Designing a minibinder against an iron-sulfur cluster assembly accessory protein

An exposed strand edge poses a mixed chemical problem: its backbone needs hydrogen-bond partners, while the side chains around it range from oily to charged. This site, on an iron-sulfur cluster assembly accessory protein from Alphaproteobacteria, has such an edge, with a helix and a loop nearby. The starting binder, 71 residues long, lays a short strand along the edge and sets helices against the surrounding surface. All structures and binding outcomes here are computer predictions, not laboratory measurements.

Target sequence: MTHDFSLSSGAKKRISEILSEQNKDTAEKSGVRILVDSGGCNGFQYKFSVDTTNTAEDIIIEEDGAIVIIDKISLDLLKGSELQYEDELMGAHFKIKNPNAASSCGCGNSFSLADEE

Starting binder sequence: SREAYVERMREVAAEVFAEFGLDAEEEPEFVEYLIERFFENMSKLPEYEYNMLLFMAEFRRALRKVLRLRQ

Structure prediction before any mutation:
């Protein structure tokens, strides 16, 4: 079954690099989880994490050594989107080109940091 | 917490500097500048949130790029 969510070559390369470094000393397989919340000033909040767990509701996309984990609700919100990786000197980052989202918001929000463990 | 992230970033910086044969403790102001600059750049993208592992993976990559340019 084909998903209506794609990974750019740059995103696949970076994800595979990250996971290779993370899997060096463990038997547990990991992936990059993408979780989408509706809300925020542009309509969506995207949460990225390296995750070693999944549930029956997760969809796993594995391409060229890149593993992405997305729940069904988030995948529906990502319909028609592409995961990209923008390479910058100090601040290269993943980016989602989502046709269902408004333009980026320039409000001065603090960057959210997940607590460790 | 931000303090936990900064503490981990200092550890990552020590590791990356050592990869290039450098001692991060000899350049504490540069290390703090790089940490501050990375937080500033990530804060420009409020619609995205990273956990500790992914955040440090991206910080490590940024440090390697900066140090390669200095050589």
């Amino acid at each position: 079954m084909t998903h209506d969510f794609s990974l750019s070559s740059g995103a696949k390369k970076r994800i595979s690099e990250i996971l290779s470094e993370q899997n060096k000393d463990t038997a547990e397989k990991s992936g990059v989880r993408i979780l989408v919340d509706s809300g925020g000033c542009n309509g969506f909040q995207y949460k990225f994490s390296v995750d070693t767990t999944n549930t029956a509701e997760d969809i796993i996309i594995e391409e060229d050594g890149a593993i992405v984990i997305i729940d069904k609700i988030s995948l529906d919100l990502l319909k028609g989107s592409e995961l990209q990786y923008e390479d910058e000197l100090m601040g290269a980052h993943f980016k989602i080109k989502n046709p269902n989202a408004a333009s980026s918001c320039g409000c001065g929000n603090s960057f959210s940091l997940a607590d460790e463990e | 917490s931000r303090e936990a992230y900064v503490e981990r970033m200092r550890e990552v910086a020590a590791e990356v500097f050592a990869e290039f044969g450098l001692d991060a403790e000899e350049e504490p102001e540069f290390v703090e500048y790089l940490i501050e600059r990375f937080f500033e750049n990530m804060s420009k993208l409020p619609e995205y949130e990273y956990n500790m592992l992914l955040f440090m993976a991206e910080f490590r990559r940024a440090l390697r790029k900066v140090l390669r340019l200095r050589q």

Each variant makes its replacements in the running best, initially the starting binder, and is compared with it. Residues belong to the binder unless marked as the target's.

1. Tyr48, in the binder's strand, rests against target Tyr46, Phe48 and Lys95 and hydrogen-bonds to the backbone of target Ile96. Glu58, in the third helix, pairs with target Arg14 and hydrogen-bonds to target Tyr85. True or false: with Tyr48Ser/Glu58Asn, the binder is no longer predicted to bind as well as the running best. True, and by a wide margin. The model cannot place it reliably. Losing the ring, the charge or both could be responsible.

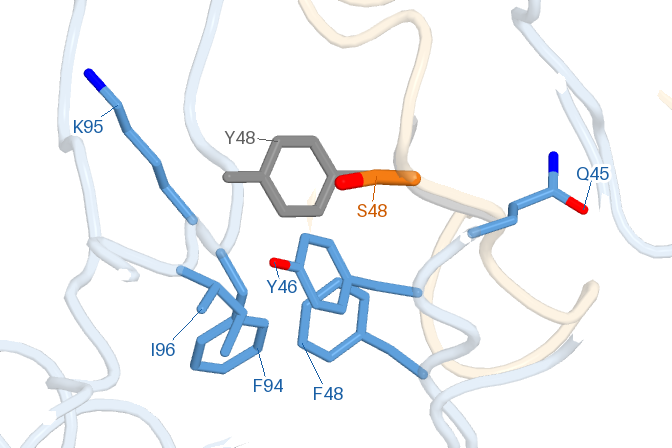
Tyr48Ser near target Tyr46, Phe48 and Lys95, with the old side chain gray, the new one orange and target residues blue. These views use one predicted model apiece and draw its polar contacts as dashes; the discussion ignores those that don't recur across predictions.

2. Leu45, in the loop before the strand, lies against target His93. Suppose Leu45Tyr were present. Would the binder be expected to bind more poorly? No, better, and this variant becomes the running best. Tyrosine keeps the histidine contact and also reaches target Lys95, touching and hydrogen-bonding to it. Nearby, Asn41 gains hydrogen bonds to target His93, and Lys44 forms a salt bridge with target Glu88. A longer side chain with a polar tip probably suits this partly polar surface.

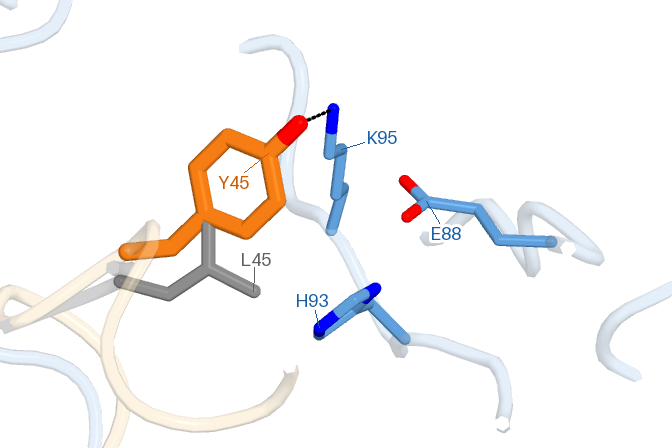
Leu45Tyr with target Glu88, His93 and Lys95.

3. Tyr45 now spans target His93 and Lys95, and Pro46 makes a backbone hydrogen bond to target Gln45. Would Tyr45Thr/Pro46Asn be a gain or a loss for predicted binding? A loss. Asn46 preserves the backbone bond, but Thr45 only grazes target Ser110 and Phe111, and Asn41 lets go of target His93. Threonine may be too short to do tyrosine's job, though removing proline could also loosen the loop.

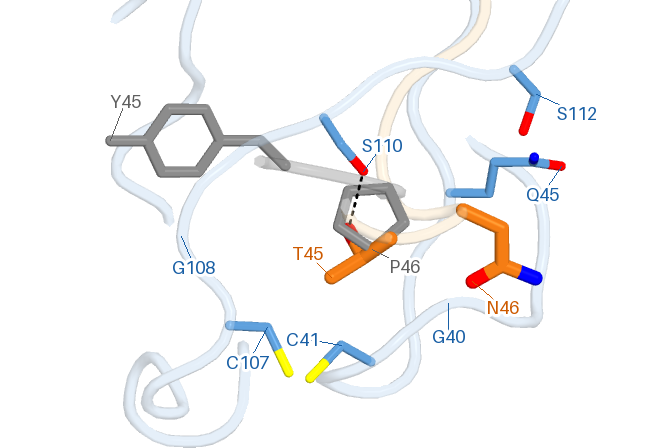
Tyr45Thr/Pro46Asn near target Gln45, Ser110 and Ser112.

4. Glu47 bonds through its backbone to target Gln45 and Tyr46. Glu49 pairs its backbone with target Tyr46 and Phe48 and lies against target Lys47, Ser112 and Leu113. True or false: Glu47Leu/Glu49Tyr weakens predicted binding. True. Leu47 merely brushes target Tyr46, and Tyr49 keeps only the pairing with target Phe48. The strand pairing seems to fray, a reminder that side-chain replacements can disturb backbone bonds.

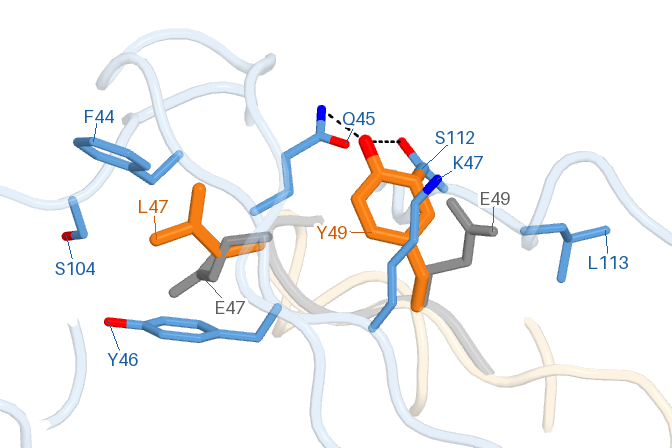
Glu47Leu/Glu49Tyr near target Gln45, Tyr46 and Lys47.

5. Glu49 sits within that strand pairing, beside target Lys47. Suppose Glu49Phe alone were present. Would this be a poorer binder in the model? Yes, a much poorer one. The binder shifts position, Phe49 has no lasting contact, and Glu47 now pairs with target Phe48. The strands appear to slip out of register. Glutamate may help align them through attraction to the lysine, although no salt bridge is modelled there.

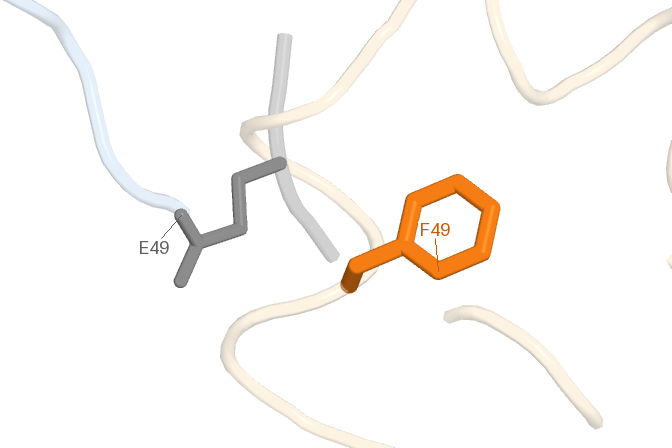
Glu49Phe with the two designs overlaid and no target residue close enough to draw.

6. Tyr48 covers target Tyr46, Phe48 and Lys95, while Glu49 holds the strand edge. Would Tyr48Glu/Glu49Gln be a predicted gain or loss? A loss. Gln49 keeps both backbone pairings and adds a hydrogen bond to target Gln45, but Glu48 only skims target Tyr46, His93 and Phe94. Exchanging a ring for a charge on this aromatic patch is the likelier cost, though the two effects are not separated.

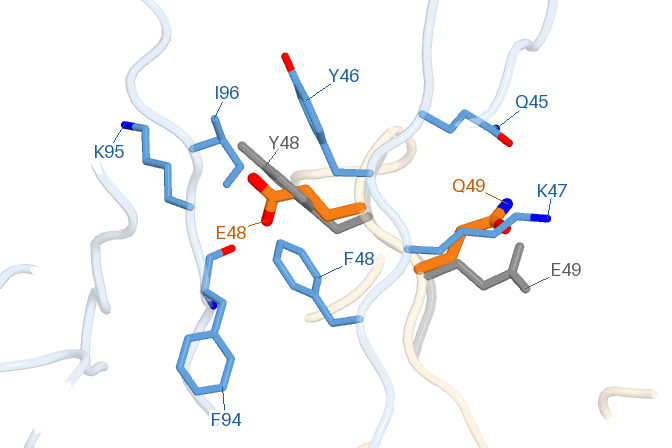
Tyr48Glu/Glu49Gln with target Gln45, Tyr46, Phe48 and Lys95.

7. Glu49 and Asn51 both pair with the backbone of target Phe48, and Asn51 also touches target Ser49. True or false: with Glu49Tyr/Asn51Pro, the binder is expected to fall short of the running best. True, it is predicted to bind less well. Tyr49 keeps its backbone pairings this time and contacts target Gln45 and Lys47. Pro51 touches target Phe48 and Ser49 but loses the backbone bond. Proline has no amide hydrogen to donate, which plausibly contributes.

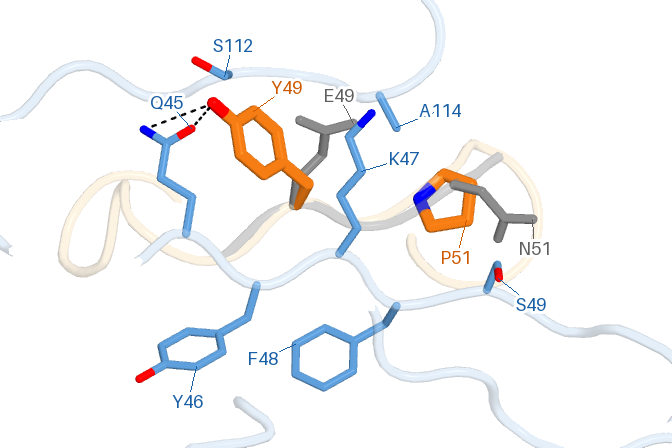
Glu49Tyr/Asn51Pro with target Gln45, Lys47, Phe48 and Ser49.

8. Tyr5, in the first helix, touches target Leu113 and hydrogen-bonds to the backbone of target Ala114. Glu49 also touches that leucine, from the paired strand. Suppose Tyr5Phe/Glu49His were present. Would predicted binding suffer? Yes, severely, and no dependable complex emerges. Phenylalanine lacks tyrosine's hydroxyl, and histidine removes the negative charge beside target Lys47. The latter would fit the other losses at position 49, but either could matter.

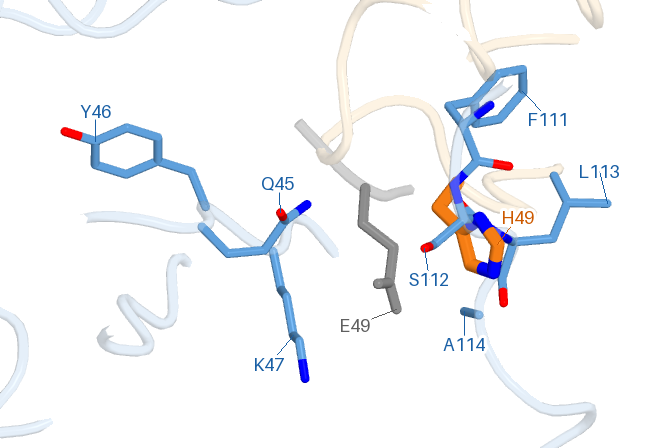
Glu49His near target Tyr46, Lys47 and Leu113, overlaid on the earlier design's pose.

9. Ser43, in the second helix, touches target Phe111. Would Ser43Lys be a gain or a loss for modelled binding? Neither one, so the running best stays. Lysine touches the same phenylalanine and finds no new partner. The position probably has room for a longer chain without rewarding it.

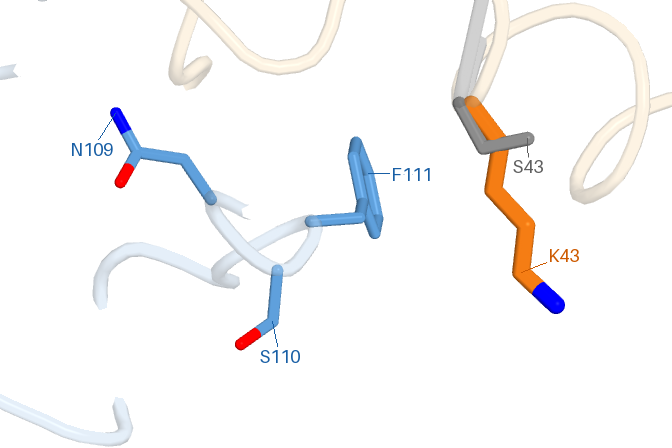
Ser43Lys with target Asn109, Ser110 and Phe111.

10. Tyr5 contacts target Leu113 and Ala114, and Glu58 engages target Arg14 and Tyr85. True or false: Tyr5Gly/Glu58Asp lowers predicted binding. True. Asp58 retains the salt bridge and the tyrosine contacts, whereas Gly5 hardly reaches target Leu113. Tyr45 also loses target Lys95. The missing ring, or glycine's tendency to destabilize helices, may be the cause, but aspartate's shorter reach cannot be ruled out.

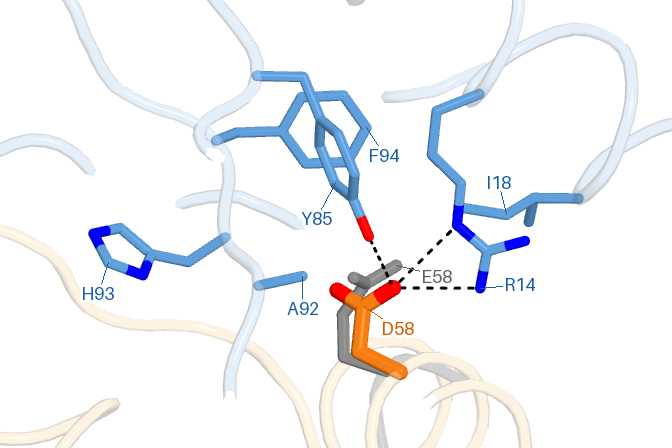
Glu58Asp with target Arg14, Ile18 and Tyr85.

11. Phe39, in the second helix, rests on target Phe111. Arg61, in the third, contacts target Tyr85 and forms a salt bridge with target Asp87, but lies near the like charge of target Arg14. Suppose Phe39Met/Arg61Lys were present. Would the model show a poorer binder? Yes, far poorer, with no trustworthy placement. Both replacements trade a flat group for a flexible chain, which might loosen the packing, but the contacts do not show which matters.

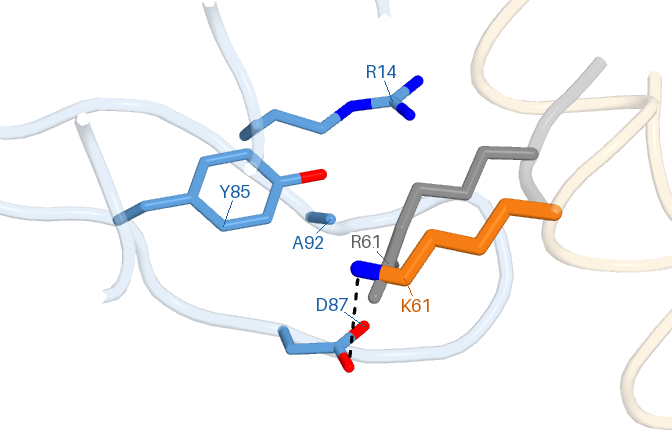
Arg61Lys with target Arg14, Tyr85 and Asp87.

12. Phe39 meets target Phe111, and Tyr48 meets target Tyr46, Phe48 and Lys95. Would Phe39Leu/Tyr48Gln be an expected gain or loss for binding? A large loss, and the complex cannot be modelled with confidence. Serine, glutamate and glutamine at position 48 have each appeared in poorer variants, suggesting that the ring matters. Each came with another replacement, however, and position 39 also figures in the preceding loss.

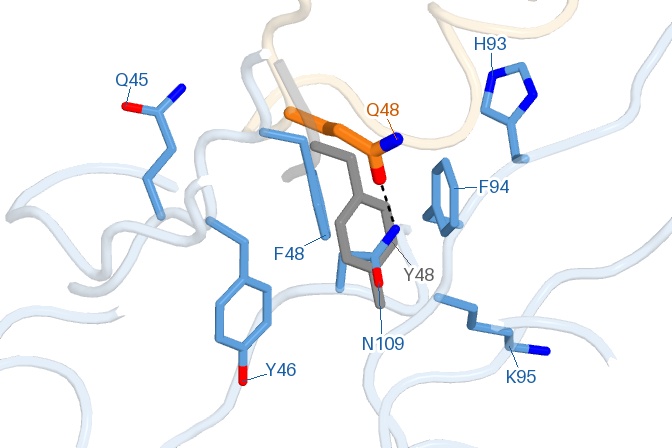
Tyr48Gln near target Tyr46, Phe48, Phe94 and Lys95.

13. Tyr45 contacts target His93 and Lys95, while Phe55, in the third helix, lies on target Phe111. True or false: with Tyr45Gln/Phe55Asp, the computed binding no longer matches the running best. True, it is weaker. Gln45 keeps only the histidine, and Asp55 makes no stable contact. The bonds from Asn41 to target His93 and from Lys44 to target Glu88 also disappear. Undoing tyrosine's benefit and putting a charge in an oily position may both contribute.

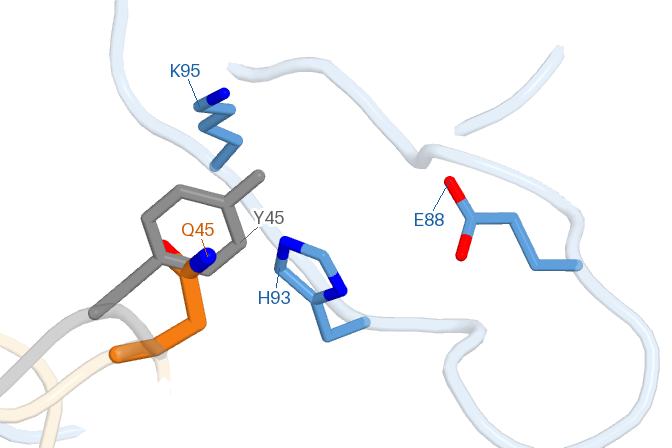
Tyr45Gln with target Glu88, His93 and Lys95.

14. Arg2, near the binder's N-terminus, just brushes target Leu113. Asn51 pairs with target Phe48 and touches target Ser49. Suppose Arg2Glu/Asn51Asp were present. Would predicted binding be poorer? No, better, and both replacements enter the running best. Glu2 has no regular target contact. Asp51 keeps asparagine's contacts and adds a hydrogen bond to the backbone of target Val50, while Leu54 gains target Val32 and Ser49. The added bond is a plausible reason, though an acid at the start of the first helix could also steady the binder.

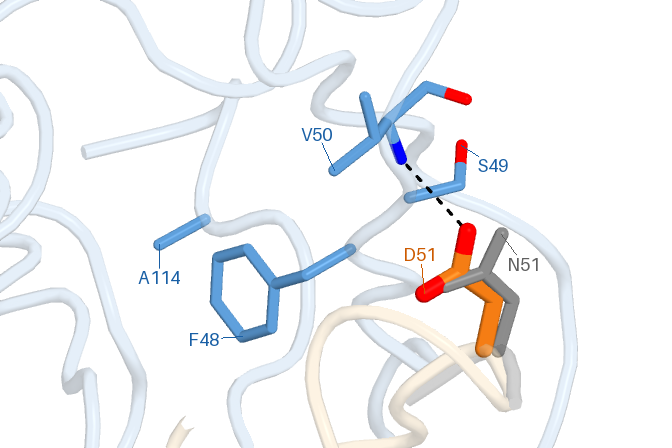
Asn51Asp with target Phe48, Ser49 and Val50.

15. Glu47 pairs with the backbone of target Tyr46 at one end of the strand, and Asp51 bonds to target Phe48 and Val50 at the other. Would Glu47Ile/Asp51Leu be a gain or a loss in the prediction? A heavy loss, leaving the binder's position uncertain. Leucine cannot make aspartate's side-chain hydrogen bond, and two acids become oily at once. Both ends of the pairing may favor polar residues, although neither replacement is tested alone.

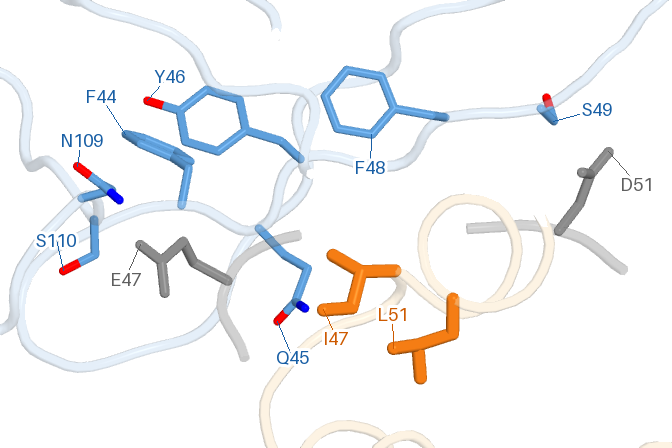
Glu47Ile/Asp51Leu near target Gln45, Tyr46, Phe48 and Ser49, overlaid on the earlier design's pose.

16. Glu58 binds target Arg14 and Tyr85. Lys65, further along the same helix, forms a salt bridge with target Asp87, hydrogen-bonds to the backbone of target Glu88 and touches target Leu89. True or false: Glu58Gln/Lys65Phe is predicted to bind less well than the running best. True, much less well, and no convincing arrangement is found. Neither new residue can form a salt bridge, so the helix probably loses two charged anchors together.

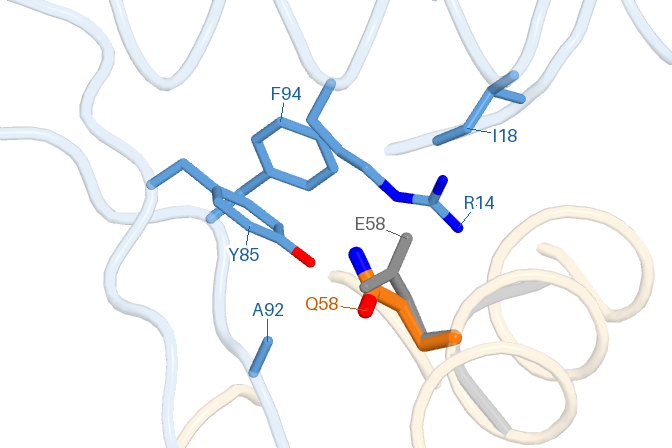
Glu58Gln near target Arg14 and Tyr85, overlaid on the earlier design's pose.

17. Glu58 offers its carboxylate to both target Arg14 and the hydroxyl of target Tyr85. Suppose Glu58Ile were the only replacement. Would the binder be poorer by prediction? Yes, far poorer, with no reliable docking. This isolates the position, and isoleucine can supply neither polar bond. Since the asparagine and glutamine variants also lose their placement while the aspartate variant keeps it, the negative charge appears to be what counts.

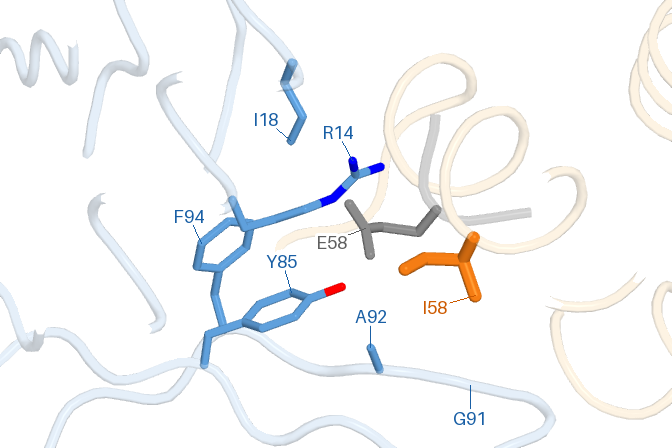
Glu58Ile near target Arg14, Ile18 and Tyr85, overlaid on the earlier design's pose.

18. Ser1 has no consistent target contact. Arg61 contacts target Tyr85 and pairs with target Asp87, close to the positive charge of target Arg14. Would Ser1Gly/Arg61Tyr be a gain or a loss for predicted binding? A gain, and both replacements join the running best. Gly1 stays clear of the target. Tyr61 nestles against target Arg14, Tyr85, Asp87 and Ala92 and hydrogen-bonds to the aspartate. Elsewhere, Lys44 loses its salt bridge and Tyr45 its packing against target Lys95. Relief of charge repulsion and broader packing at position 61 likely outweigh these losses, though the glycine's share is untested.

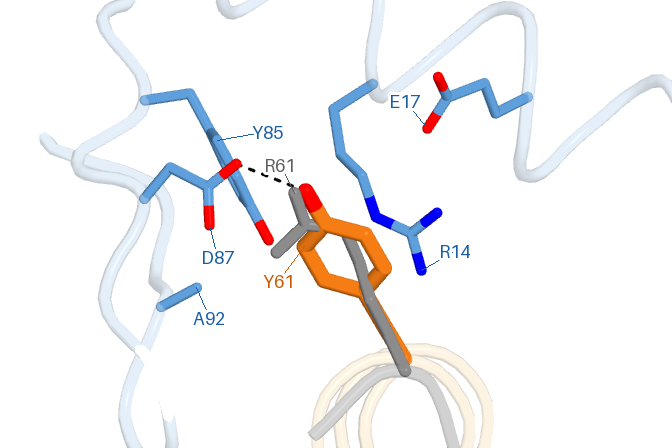
Arg61Tyr with target Arg14, Tyr85, Asp87 and Ala92.

19. In the third helix, Leu53 touches target Val50, and Ala62 touches target Met90. True or false: with Leu53Ala/Ala62Leu, the binder is no longer expected to bind as well. False, it is predicted to bind about as well, and the running best stays. Both positions keep their partners, and Lys65 adds a hydrogen bond to the backbone of target Leu89. Leu34, Phe38 and Asn41 lose contacts with target Met90, so the larger leucine may simply displace existing packing.

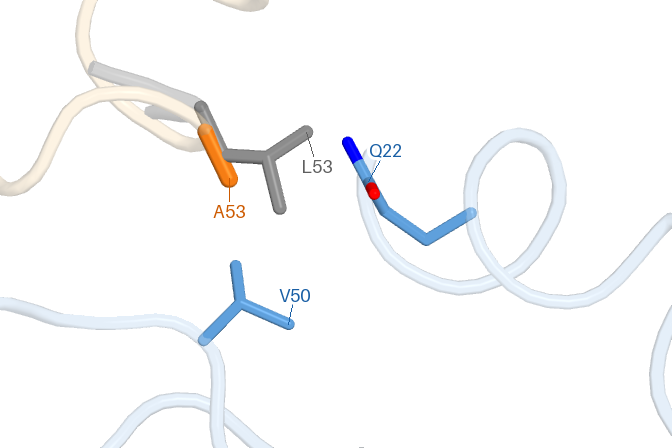
Leu53Ala with target Gln22 and Val50.

The best design overall is variant 18, which carries Ser1Gly/Arg2Glu/Leu45Tyr/Asn51Asp/Arg61Tyr. It is predicted to bind far better than the starting binder, and its interface is modelled with confidence.

Final binder sequence: GEEAYVERMREVAAEVFAEFGLDAEEEPEFVEYLIERFFENMSKYPEYEYDMLLFMAEFRYALRKVLRLRQ

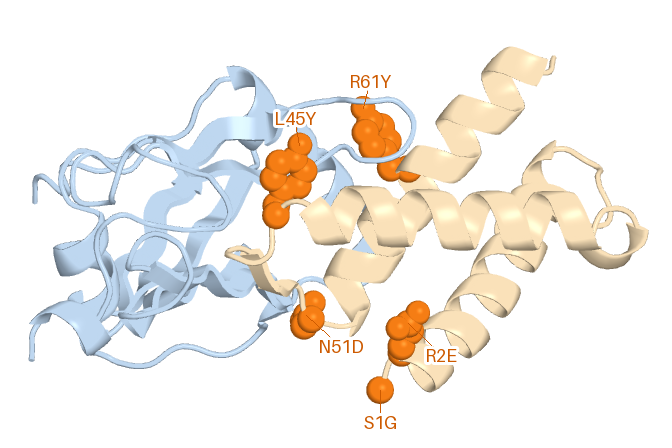
The whole final complex, with the target pale blue, the binder pale orange and side chains that differ from the start as orange spheres.

The predictions favor a binder whose positions 47 to 51 stay paired with the strand edge at target Tyr46 and Phe48. That means glutamate at 47 and 49, aspartate at 51 for the backbone of target Val50, and tyrosines at 48 and 50 against the target's aromatic patch. Tyrosine is also favored at 45, beside target His93.

Along the third helix, the predictions favor glutamate at 58 for target Arg14 and Tyr85, tyrosine at 61 between target Arg14 and Asp87, and lysine at 65 for that same aspartate. Oily side chains complete the modelled interface: Leu54 meets target Ile18 and Phe48, while Leu34, Phe38, Val66 and Leu69 gather around target Leu89 and Met90. Positions 43, 53 and 62 appear more tolerant.

The clearest things to avoid are phenylalanine at 49 and isoleucine at 58, each a large predicted loss on its own. Paired replacements argue, less directly, against any neutral residue at 58, proline or leucine at 51, oily residues at 47, and removing the rings at 5, 39, 45, 48 or 55.